User: The target is a transcriptional regulator: MPGLAECQSLLRLLIARGDPKAIPLAKGAIDQYLNTAPACMRGRGLRVLQRDALDQHGTAVGVQRSFAETVDAYIVGKLAEE
The starting nanobody, numbered sequentially along its chain, is: QVQLQESGGGLVQPGGSLRLSCAASGDNFRKYAFGWYRQAPGHQRELVAVKLNGPPGFYTESVKGRFTISRDNARKMVYLQMNSLKPEDTAVYYCNAVDPKLVTFGSDEYDYWGQGTQVTVSS

A model of the two together, with the target as the first chain:
């Protein structure tokens, strides 16, 4: 799936850093994936990204956990729009 | 370990374009995520764009559609094409490299930085 792996890798990096100033870039990466993914793959791609964020949340502490929660909430919102 | 050197900054009018270059030297260029950051006077350094080894670059909202990050693995170069420049883009721009597998919260131990290049957008 074009762009999914790169979006995954970026979100993993941003969550690991946990810098709240990077939240807009994380949301933008999800939007960019959605704008370029085939319509039939958007939901599946979103669920892959969500799974990775929740997996990281399970091992995250402090601001990393809060970042992962923000990413999850954004993806939930996007899935509701599907 | 990687060393980074930026070039291509300068003075440009609003609406103009610049292309920043970042030459990387050292081992394992392909393992790094590269980023461009910028810091204006009196402001914290902000992440502008990130490029991993796949096709898409990723951008902060204020530069989307105007800036393009790219990398050339064979030449060990990272670029930032900046179009439709605005006065608020005025800053020192830094090239950054980090191995995504080694990033830890609150630590920049595995981040590598260039010296920075000044971009000034003014009439």
């Amino acid at each position: 799936m074009p762009g999914l792996a790169e979006c995954q890798s970026l979100l993993r990096l941003l969550i690991a850093r946990g810098d709240p100033k990077a939240i807009p870039l994380a949301k933008g990466a999800i939007d960019q994936y959605l704008n370029t993914a085939p319509a039939c793959m958007r939901g599946r791609g979103l669920r892959v990204l969500q799974r990775d964020a929740l997996d990281q949340h399970g091992t995250a502490v402090g601001v990393q956990r809060s970042f992962a929660e923000t990413v999850d909430a954004y993806i939930v919102g996007k899935l509701a729009e599907e | 370990q990687v060393q980074l050197q930026e070039s291509g900054g300068g003075l440009v009018q609003p609406g103009g374009s610049l292309r920043l270059s970042c030459a990387a030297s050292g081992d394992n260029f392909r393992k790094y995520a590269f980023g461009w950051y910028r810091q204006a006077p009196g402001h914290q350094r902000e992440l502008v764009a990130v490029k991993l080894n796949g096709p898409p670059g990723f951008y902060t909202e204020s530069v989307k559609g105007r800036f393009t990050i790219s990398r050339d693995n064979a030449r060990k170069m990272v670029y930032l094409q900046m179009n439709s420049l605005k006065p608020e883009d005025t800053a020192v721009y830094y090239c950054n490299a980090v191995d995504p597998k080694l990033v830890t919260f609150g630590s920049d131990e595995y981040d590598y930085w260039g010296q920075g290049t000044q971009v000034t957008v003014s009439s």

Model: All structures and binding effects here are computed estimates that only experiments could confirm.

User: Would the G54S and P56I mutant bind less well than the starting design?

Model: No, it is predicted to bind about as well, so the start remains the current lead. Both CDR2 positions originally just graze the target. S54 hydrogen-bonds to target E6 and touches P2, while I56 rests against target P2 and Q32. Binder N53 also gains a backbone hydrogen bond to E6, but binder L52 leaves target S9. Together these bring no clear gain.

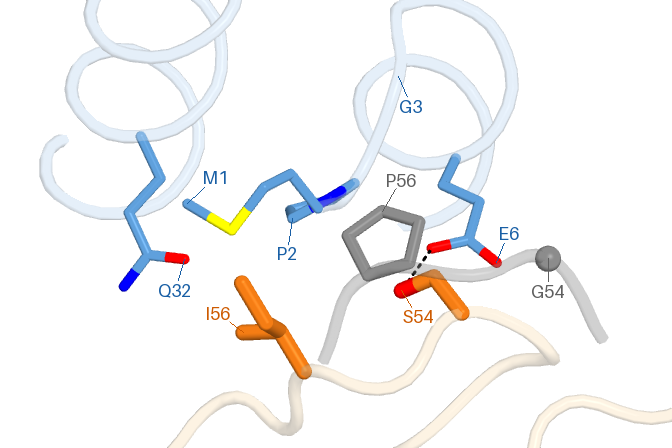
G54S and P56I near target P2, E6 and Q32, with old side chains gray, new ones orange and target residues blue. These views use one predicted model apiece and draw its polar contacts as dashes; the text goes by what most predictions agree on, which may be fewer bonds.

User: If I introduce G106Y, does binding go down?

Model: No, predicted binding holds steady, and the change is not kept. This CDR3 glycine has no lasting target contact. Tyrosine reaches target V61, apparently to little benefit.

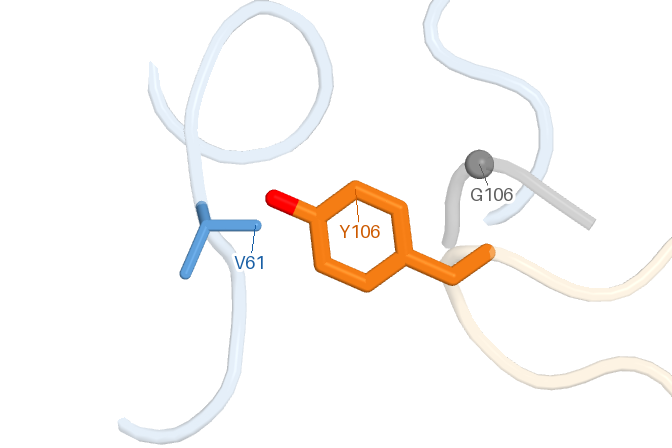
G106Y near target V61, with the old binder overlaid on the new pose.

User: I only have budget for mutants that improve binding. Does P56I with F58Y qualify?

Model: It qualifies: predicted binding goes up, and this becomes the current lead. In CDR2, F58 lies against target E6, L10 and A29. Tyrosine keeps those contacts, adds L25 and hydrogen-bonds to E6, so a ring with a hydroxyl seems to suit this greasy patch with an acidic edge. I56 trades proline's brush with target Q32 for contact with P2, and binder N96 gains a hydrogen bond to target R17. This mutant alone cannot divide the credit.

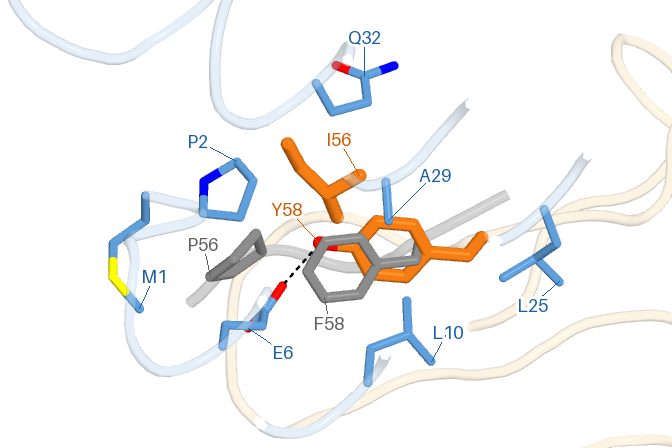
F58Y and P56I beside target P2, E6, L10, L25, A29 and Q32.

User: Which direction does binding move with G106Y on this background?

Model: Upward in the prediction, so it is carried forward. The contacts do not explain why: glycine grazes target Q64, tyrosine has no lasting partner, and binder L47 and V50 lose target L25 and L10, respectively. The same change was neutral earlier, so its effect seems to depend on context.

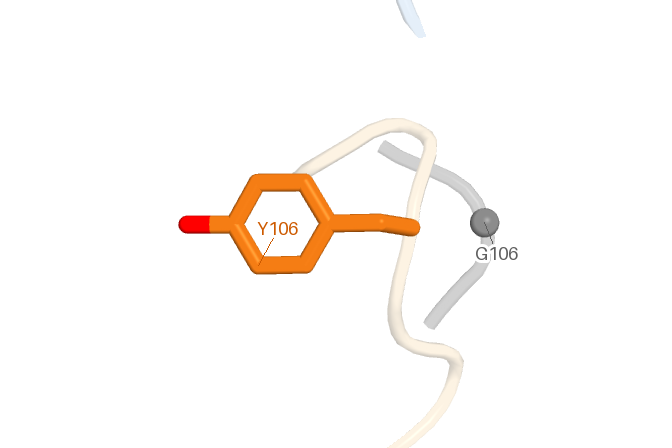
G106Y with the old binder overlaid on the new pose and no target residue close enough to draw.

User: Assuming G54S were built, would it beat the current lead?

Model: Most likely, yes, by the prediction, and it joins the lead. G54 already makes a backbone hydrogen bond to target E6. Serine keeps it, adds a side-chain bond and touches target P2; a small hydroxyl plausibly suits the nearby carboxylate. Binder Y37 and V50 also settle against target R17 and L10, respectively, while L52 loses target S9.

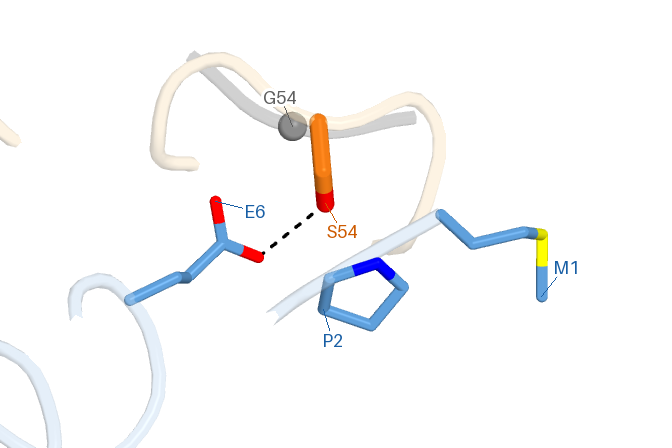
G54S beside target M1, P2 and E6.

User: Would P100E bind less well than the current lead?

Model: Yes, far less well in the model, so proline stays. Both residues touch target S9 from CDR3, and glutamate adds a hydrogen bond to it. However, binder L52 loses target L10, and S54 loses target P2 and its backbone bond to E6. Proline's rigidity may help keep the loops seated.

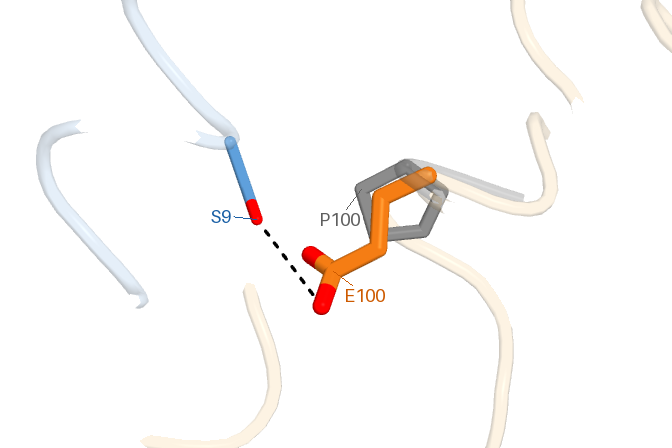
P100E beside target S9.

User: If I introduce Y58F and D108G, does binding go down?

Model: Yes, predicted binding drops sharply, and neither is kept. F58 still lies against target L10, L25 and A29 but cannot hydrogen-bond to E6. Position 108 in CDR3 has no lasting contact either way. The missing hydroxyl is the visible suspect, though D108G could contribute.

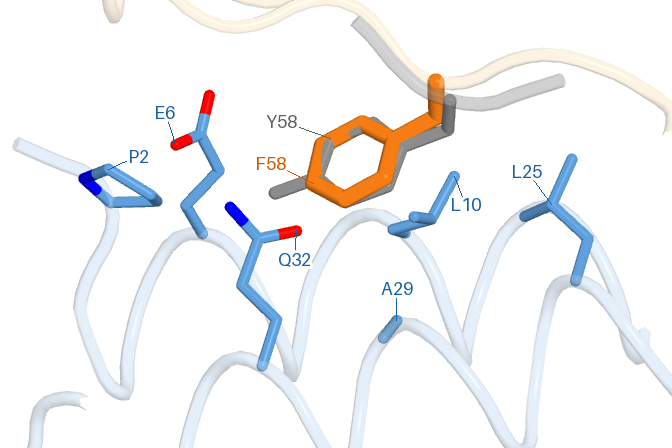
Y58F beside target E6, L10, L25 and A29.

User: Does Y58T with T104V qualify as an improvement?

Model: It doesn't; predicted binding falls steeply, and the lead stands. The model cannot place this mutant reliably, so its contacts are unknown. Threonine is probably too short to replace Y58's bond to target E6 and its cover over L10, L25 and A29. T104 in CDR3 has no lasting contact in the lead, but its change cannot be cleared.

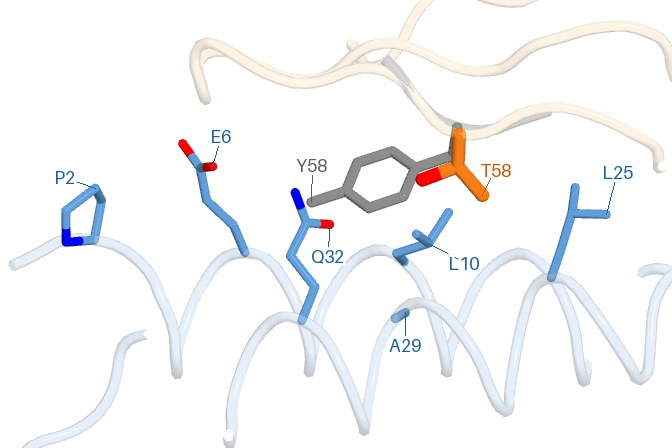
Y58T with target E6, L10, L25 and A29.

User: Which way does binding move with Y59M?

Model: Downward in the prediction, so tyrosine stays. Either side chain at this CDR2 position only skims target L25. Binder V50 gains target L13, but L52 loses target L10, and S54 loses target P2 and its backbone bond to E6. The ring may support the loop's shape.

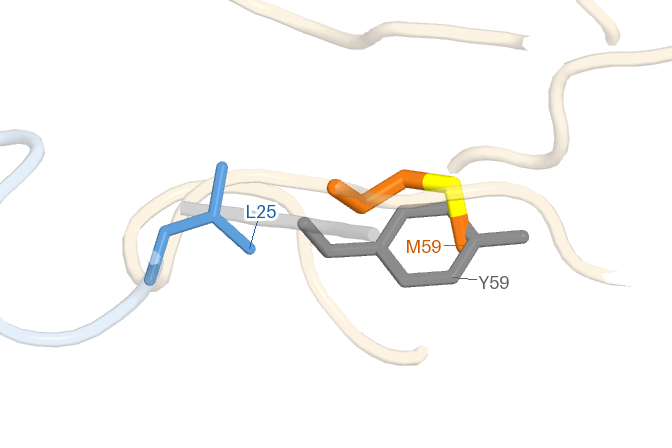
Y59M near target L25.

User: If Y58F were built alone, would it beat the current lead?

Model: Probably not; it is predicted to fall far short and is set aside. The ring still covers target L10, L25 and A29, and binder V103 gains target A16, but the hydrogen bond to target E6 disappears. This isolates the hydroxyl as important.

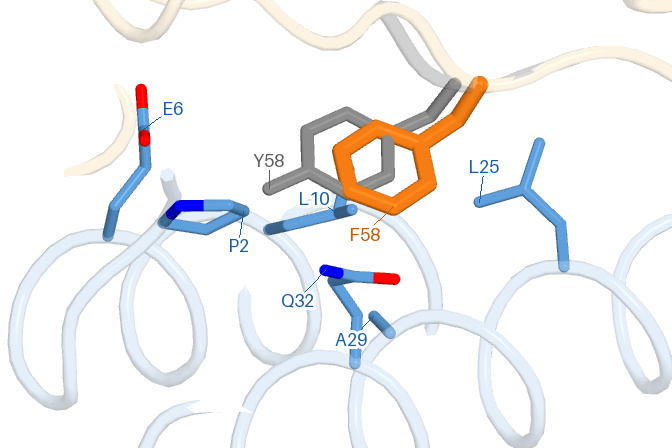
Y58F beside target E6, L10, L25 and A29.

User: Would V103M with D111R bind less well than the current lead?

Model: Yes, the prediction is far weaker, with no trustworthy placement, so both are dropped. In the lead's CDR3, V103 touches target R12 and D111 forms a salt bridge with target R17. Arginine at 111 would replace attraction with repulsion, a plausible cause, although the longer methionine may also fit poorly.

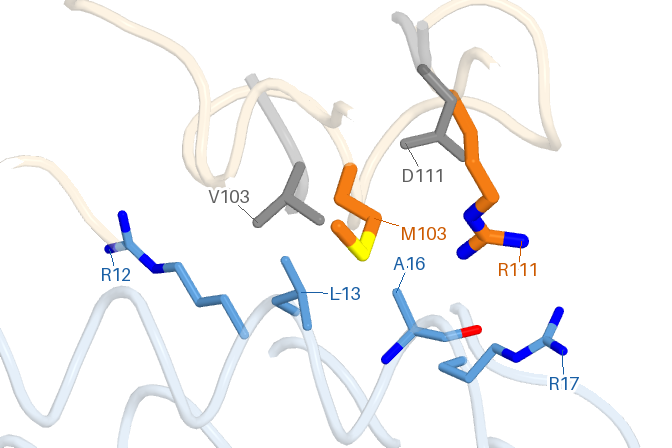
V103M and D111R with target R12, L13, A16 and R17.

User: If I introduce L52I and V103N, does binding go down?

Model: Yes, predicted binding drops heavily, and the lead is unchanged. No dependable complex emerges. In the lead, L52 in CDR2 rests against target E6 and L10, and V103 against target R12. Isoleucine branches closer to the backbone and asparagine is polar, so either could disturb the fit.

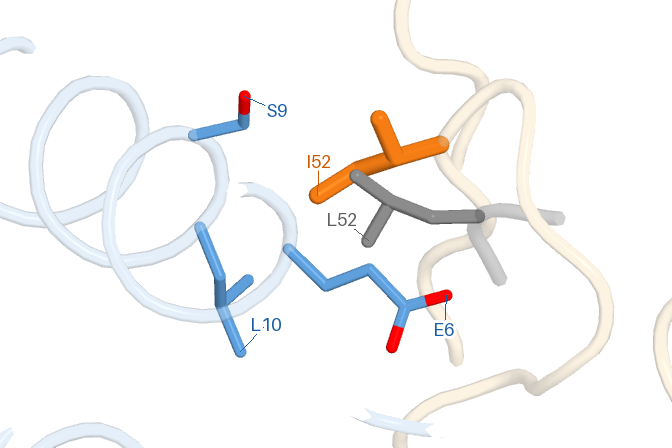
L52I with target E6, S9 and L10.

User: Does Y59V earn a place in my budget?

Model: It doesn't; predicted binding goes far down, and tyrosine stays. Valine likewise only skims target L25. Binder L52 shifts from target E6 to S9 and V103 gains target A16, while S54 again loses target P2 and its backbone bond to E6. As with methionine, this suggests the ring helps position CDR2.

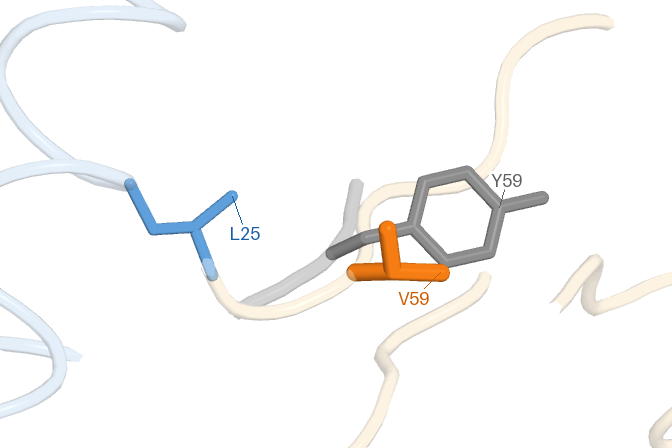
Y59V near target L25.

User: Which direction does binding move with L102R and F105D?

Model: Upward, as modelled, making this the current lead. Neither CDR3 position holds a lasting target contact before or after, but neighboring V103 and T104 gain target A16 and Q56, respectively. Replacing greasy side chains with charged ones may let the loop settle differently, though neither change can be credited alone.

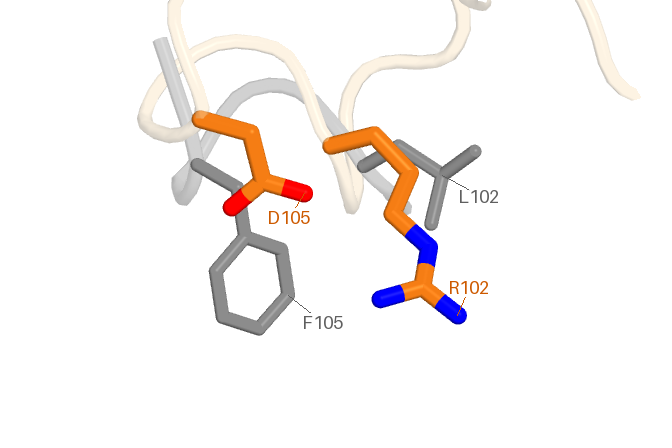
F105D and L102R, with no target residue close enough to draw.

User: Assuming Y58F with P100I were built, would it beat the current lead?

Model: Probably not; it is expected to fall far short, and neither is kept. F58 retains the ring's contacts but loses the hydrogen bond to target E6. I100 touches target S9 as proline does, yet binder L52, S54 and V103 lose target L10, P2 and R12, respectively. Both changes may contribute.

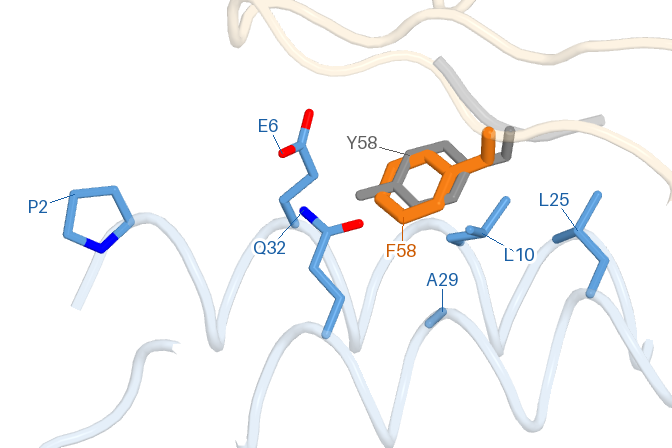
Y58F beside target E6, L10, L25 and A29.

User: Would Y58F alone bind less well than this lead?

Model: Yes, far less well by prediction, so tyrosine stays. Phenylalanine keeps target L10, L25 and A29 but loses both the hydrogen bond and the close contact with E6. The hydroxyl appears to matter on this background too.

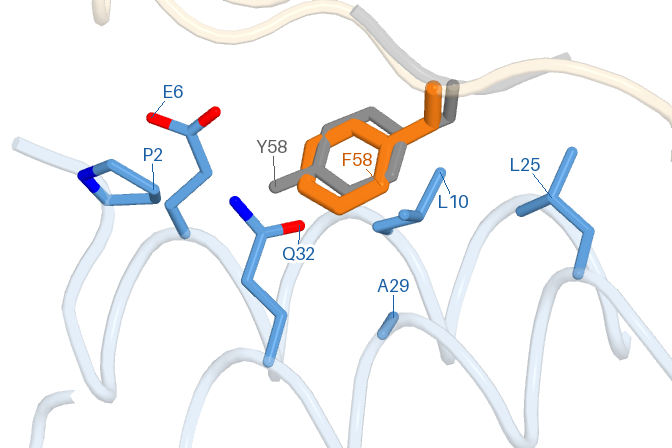
Y58F beside target E6, L10, L25 and A29.

User: Which design is best overall?

Model: The one carrying G54S, P56I, F58Y, L102R, F105D and G106Y. It has a confidently modelled interface and is predicted to bind far better than the start: QVQLQESGGGLVQPGGSLRLSCAASGDNFRKYAFGWYRQAPGHQRELVAVKLNSPIGYYTESVKGRFTISRDNARKMVYLQMNSLKPEDTAVYYCNAVDPKRVTDYSDEYDYWGQGTQVTVSS

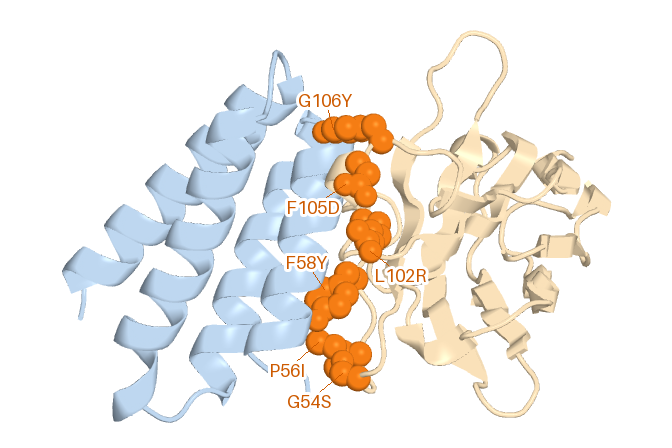
The final complex, with the target pale blue, the binder pale orange and changed side chains as orange spheres.

User: What does this target want from a binder?

Model: The predictions favor hydroxyls facing target E6, from a small serine at binder position 54 and, most clearly, a tyrosine at 58 whose ring covers target L10, L25 and A29. Nonpolar side chains supply much of the remaining contact: binder V50 and L52 on target L10, I56 on P2, V98 on L13, and V103 on R12, L13 and A16. Target R17 takes polar partners, with a salt bridge from binder D111 and hydrogen bonds from Y37 and N96.

They also favor keeping binder Y59 and P100, probably for loop shape, and the charged pair R102 and D105. In the final model, binder T104 reaches target Q56, and Y106 reaches target A16 and Q64.

They disfavor removing the hydroxyl at 58, putting methionine or valine at 59, or putting glutamate at 100. Shortening 58, reversing the charge at 111 and altering 52 or 103 also look risky, though those changes appear only in pairs.